Mutating a minibinder against a cytidine deaminase

The binder covers one face of a helix in a Micrococcaceae cytidine deaminase, along with nearby strand and loop residues. This face runs from a glutamine and two arginines at one end to a patch rich in alanine at the other. The 79-residue minibinder meets it with its second and third helices.

Target sequence: MPSQPRAQEDPAQIPVPEGGQEERIWSRLHAAATAALDNAYVPYSNFQVGAAALSSDGRLVSGCNIENAAYGVTLCAECSMLGQLFATGGGTLAHFLCLGRPVGGQAELITPCGRCRQLLYEHRGNPLRIKTARGVCSIDELLPDAFGPQNLERTGHREPAGPGPARAGARTLPETPARQSAQQEEEQDGNGGL

Starting binder sequence: SLSAAQRLAIIARRLQGIEDEAPGLSPAQLVRRADPLLDQLDWIEDNQPSEMTEADARTFEDLANRLLDIYAEVARRGQ

All structures and outcomes here are computed predictions, untested by experiment. Each trial mutates the running best, which at first is the starting design.

1. The predicted effect of D42→K is that binding gets much weaker. In helix 2, D42 lies against target Q21 and forms a salt bridge with target R24. The lysine variant cannot be placed reliably on the target, plausibly because a positive charge now faces an arginine.

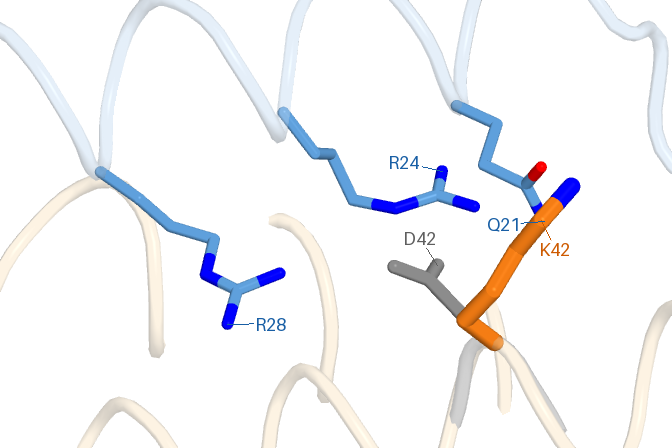
D42→K overlaid on the earlier pose, with the old side chain gray, the new one orange and target Q21, R24 and R28 blue. In every panel, a dashed line is a polar contact in that particular model; the description keeps to bonds found in a majority of the models.

2. All told, the A75→D variant is predicted to bind more strongly. A75, in helix 3, only grazes target H30 and T34, whereas aspartate hydrogen-bonds to both and rests against the histidine. The binder moves, and its E45 loses packing with target V16 and Q21, but the new bonds appear to outweigh this. The variant becomes the running best.

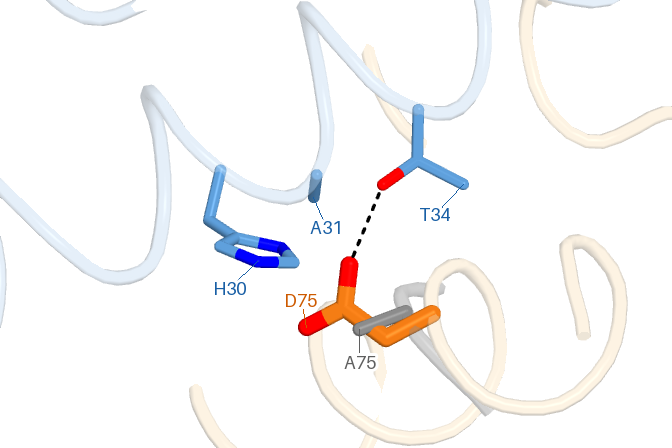
A75→D beside target H30, A31 and T34.

3. In comparison to the running best, the binder carrying D42→T shows a large loss of predicted affinity. No dependable binding geometry emerges. Threonine is polar but neutral, so losing the salt bridge to target R24 may be damaging even without charge reversal.

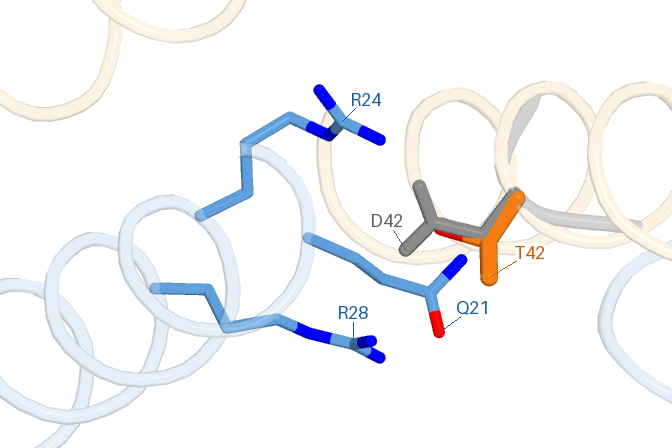
D42→T overlaid on the earlier pose, with target Q21, R24 and R28.

4. Against the running best, Y71→R is predicted to make a far poorer binder. Y71 extends from helix 3 across target S27, R28 and A31, while the variant's placement is uncertain. Arginine removes a broad aromatic surface and brings positive charge near target R28, and either change could be responsible.

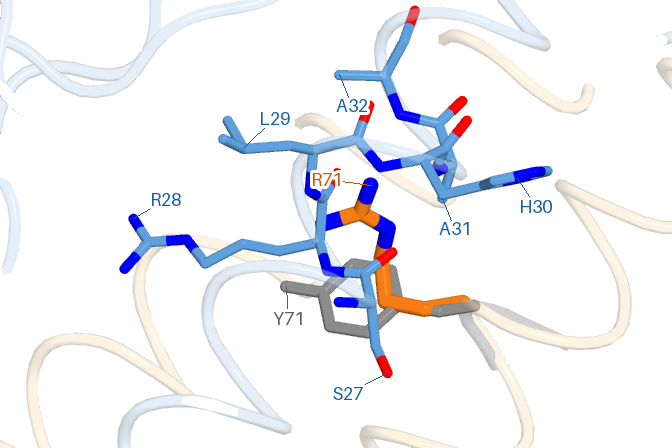
Y71→R overlaid on the earlier pose, with target residues S27 through A32.

5. The expected effect of A64→Q is that binding gets much weaker. A64, in helix 3, just brushes target R24, and with glutamine there the complex is no longer convincingly modelled. The longer side chain may crowd an arginine that binder D42 and E45 both engage.

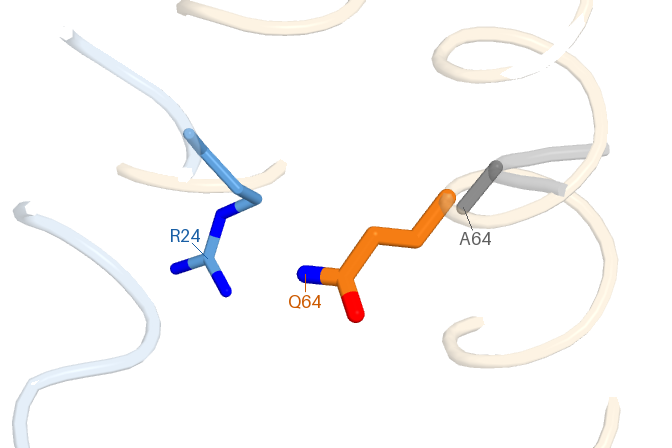
A64→Q beside target R24.

6. All told, the variant with R14→F, Y71→V and D75→I is expected to bind far more weakly. R14, in helix 1, has no lasting target contact. Valine is too small to match the tyrosine's coverage, and isoleucine cannot make the aspartate's hydrogen bonds to target H30 and T34. No reliable pose is found, and the loss cannot be assigned to any one mutation.

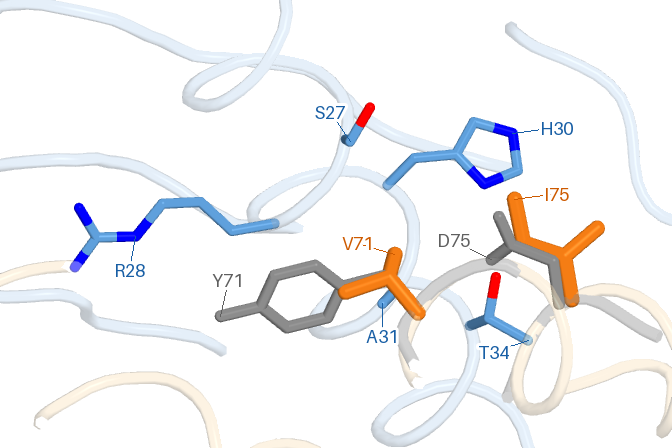
Y71→V and D75→I overlaid on the earlier pose, with target S27, R28, H30, A31 and T34.

7. Compared with the running best, the binder carrying E45→Q, D46→W and Y71→Q shows a steep fall in computed affinity. In helix 2, E45 and D46 hydrogen-bond to target Q21, and E45 also pairs with target R24. The variant, whose placement is unresolved, gives up both negative charges and the ring at position 71, so the separate costs are unknown.

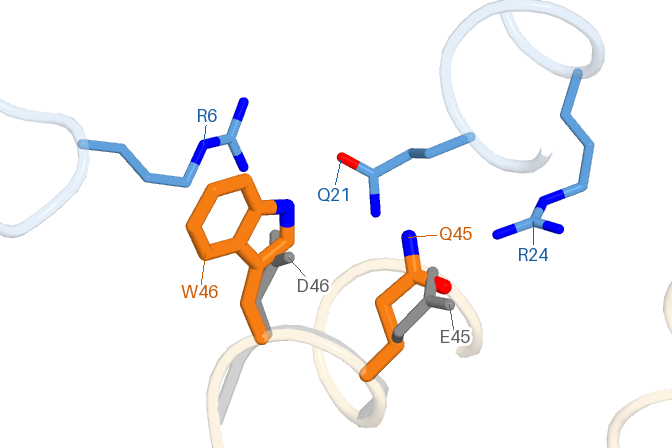
E45→Q and D46→W overlaid on the earlier pose, with target R6, Q21 and R24.

8. Against the running best, R14→M is predicted to give a poorer binder. Neither side chain makes a persistent contact with the target from this helix 1 position, so the contacts do not explain the loss.

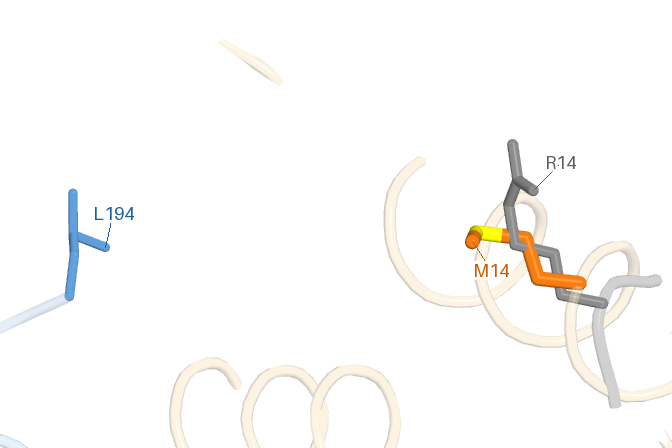
R14→M with target L194.

9. The predicted effect of D35→V is that binding weakens greatly. D35, in helix 2, forms a salt bridge with target R28 and lies against target L60. With valine, no trustworthy pose remains. Valine might suit the leucine, but it cannot pair with the arginine, which suggests that charge matters more here.

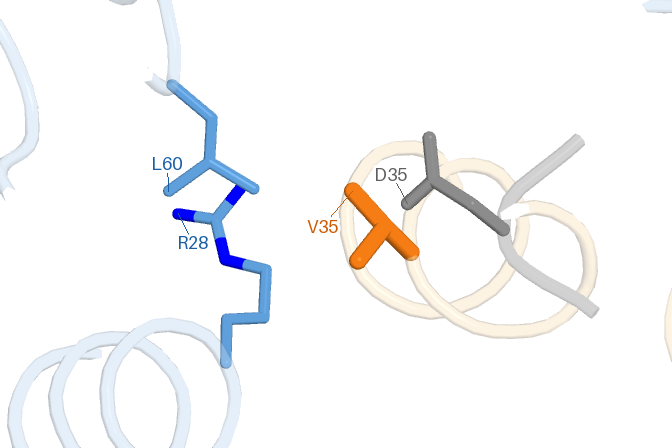
D35→V beside target R28 and L60.

10. All told, the D42→A variant is predicted to bind far more weakly. Its position on the target is uncertain. Alanine is small and favors helices, so crowding is an unlikely cause. What lysine, threonine and alanine all lack is the carboxylate that pairs with target R24, and this is the simplest explanation for all three results.

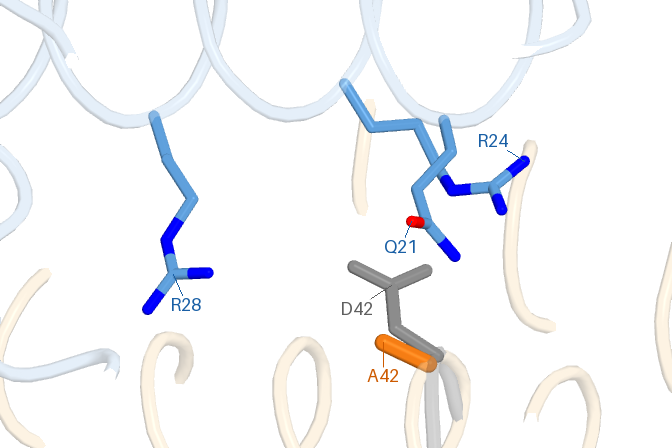
D42→A overlaid on the earlier pose, with target Q21, R24 and R28.

11. In comparison to the running best, the binder carrying L38→M shows a gain in predicted affinity. Both side chains reach from helix 2 to lie against target R24 and R28, but the binder resettles and its D42 gains a salt bridge to target R28. Flexible, unbranched methionine may accommodate the arginines in a way that permits this pairing. M38 is carried forward with D75.

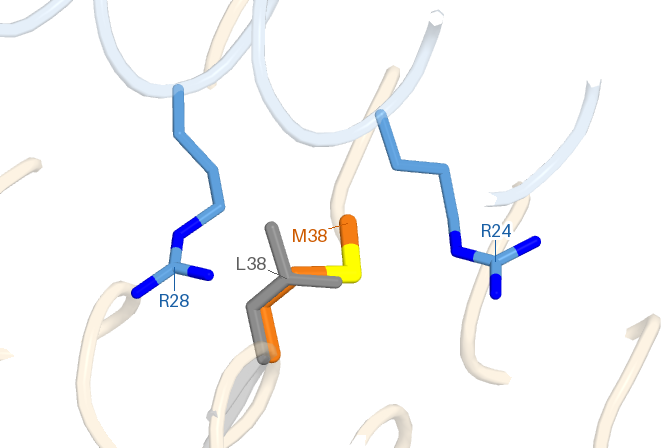
L38→M with target R24 and R28, the old binder overlaid on the new pose.

12. Against the running best, R13→E, P27→M and P49→K together are predicted to make a better binder. In helix 2, M27 keeps the proline's contact with target A35 and extends to target D38, while K49 skims target V16, where proline had no regular partner. Position 13, in helix 1, has no consistent contact either way. The binder moves, and the added packing may help, but no mutation is tested alone. All three are carried forward.

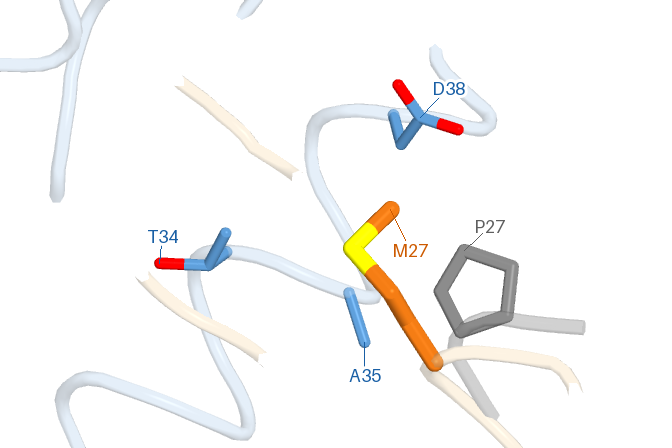
P27→M beside target T34, A35 and D38.

13. The expected effect of A57→L is that binding gets neither appreciably stronger nor weaker. Alanine at this helix 3 position has no stable contact, whereas leucine reaches target V16 as the binder adjusts. Extra hydrophobic contact with this loop apparently adds little, and A57 is retained.

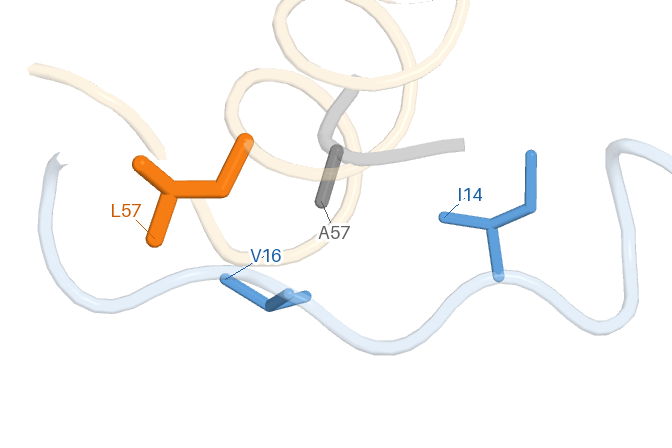
A57→L beside target I14 and V16.

14. All told, the E54→A variant is expected to bind about as well as the running best. The binder changes position, but neither residue engages the target from this helix 3 site, consistent with the neutral outcome. E54 stays.

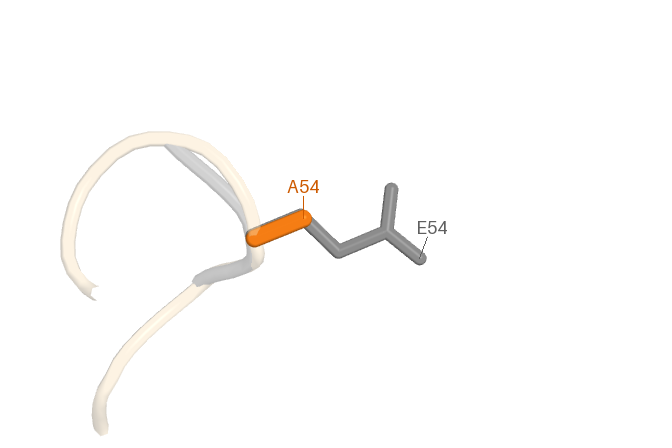
E54→A with the old binder overlaid on the new pose and no target residue near enough to draw.

15. Compared with the running best, the binder carrying D75→H shows a large loss of modelled affinity. In an altered pose, histidine still touches target H30, but the hydrogen bonds to target H30 and T34 are gone. Together with trial 2, this suggests that aspartate's value lies in those bonds, although histidine's bulk may add a cost.

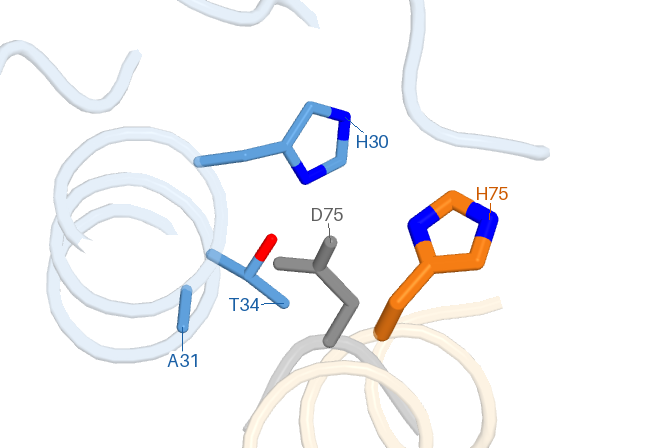
D75→H beside target H30, A31 and T34.

16. Against the running best, D46→E, F60→W and L68→D are predicted to leave a far poorer binder. E46 loses the hydrogen bond to target Q21. In helix 3, F60 lies against target V16 and R24, whereas W60 only grazes the arginine. D68 keeps leucine's contact with target R24 and adds a salt bridge, and binder E61, A64 and N65 also engage that arginine in the rearranged complex. Meanwhile, binder D42 and E45 lose their salt bridges to it, and D42 leaves target Q21. Helix 3 seems to capture the arginine at the expense of helix 2, though no single mutation can be blamed.

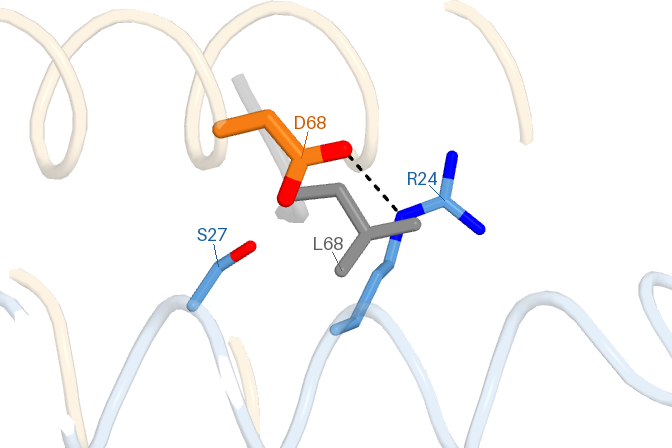
L68→D beside target R24 and S27.

17. The predicted effect of Q29→M is that binding gets weaker. Q29, in helix 2, rests against target N191, a contact that methionine fails to maintain as the binder moves. An amide may simply be a better neighbor for this polar loop residue.

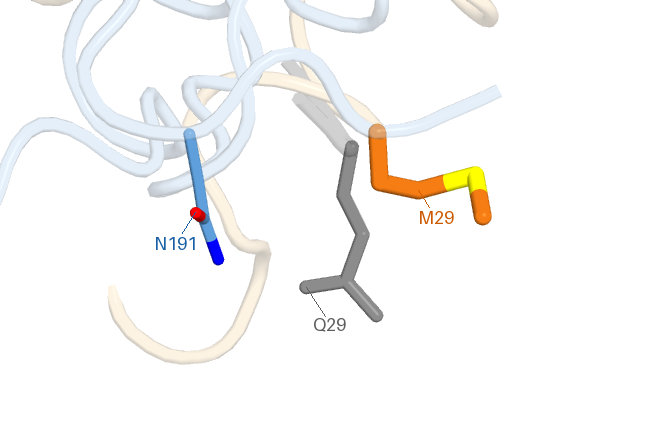
Q29→M with target N191.

18. All told, the variant with P36→Q, Q40→W and Q79→T is predicted to bind far more weakly. In helix 2, Q40 contacts target T172 and L173, whereas W40 meets target P177 and A178. Q36 gains a faint contact with target A178, and terminal T79 keeps light contacts with target R101 and Q106 but loses G105. The binder repositions, bringing its W43 against target L173. These exchanges do not clearly explain so large a loss or single out one mutation.

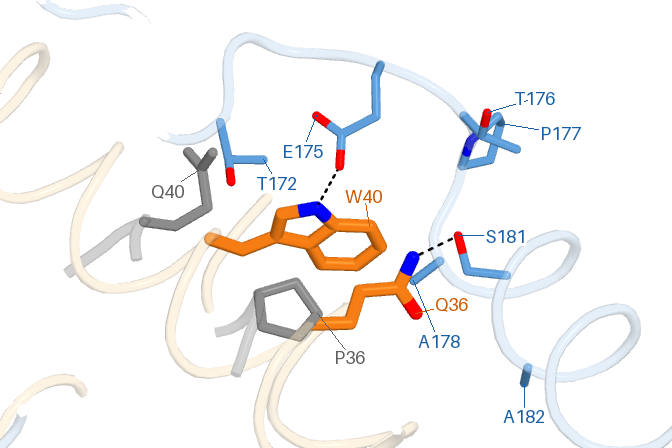
Q40→W and P36→Q near target T172, P177 and A178.

The best design overall comes from trial 12. It carries R13→E, P27→M, L38→M, P49→K and A75→D, has a confidently modelled interface, and is predicted to bind far better than the starting design.

Final binder sequence: SLSAAQRLAIIAERLQGIEDEAPGLSMAQLVRRADPLMDQLDWIEDNQKSEMTEADARTFEDLANRLLDIYAEVDRRGQ

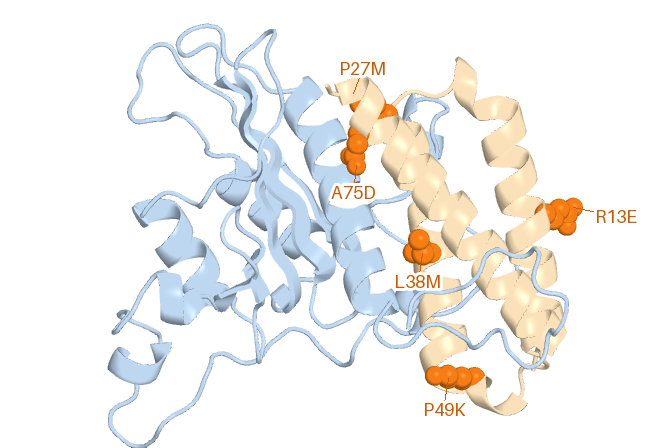
The final complex, with the target pale blue, the binder pale orange and side chains that differ from the start as orange spheres.

The predictions favor an acidic helix 2 facing target R24 and R28. Binder D42 pairs with both arginines, flanked by D35 and E45, while D46 hydrogen-bonds to target Q21. Methionine is preferred to leucine at binder position 38, against the same arginines. In the final model, binder D39, Q40 and W43 also engage the target stretch from R171 to L173, and binder M27 covers target A35 and D38, though their individual contributions are untested.

On helix 3, the predictions favor a small residue at 64, an aromatic ring at 71 lying across the target helix, and a short hydrogen-bonding aspartate at 75 for target H30 and T34. They disfavor removing the charge at binder positions 35 or 42, placing positive side chains near the target's arginines, and replacing binder R14 or Q29 with methionine. They also suggest caution with any new salt bridge that competes for an arginine the binder already holds.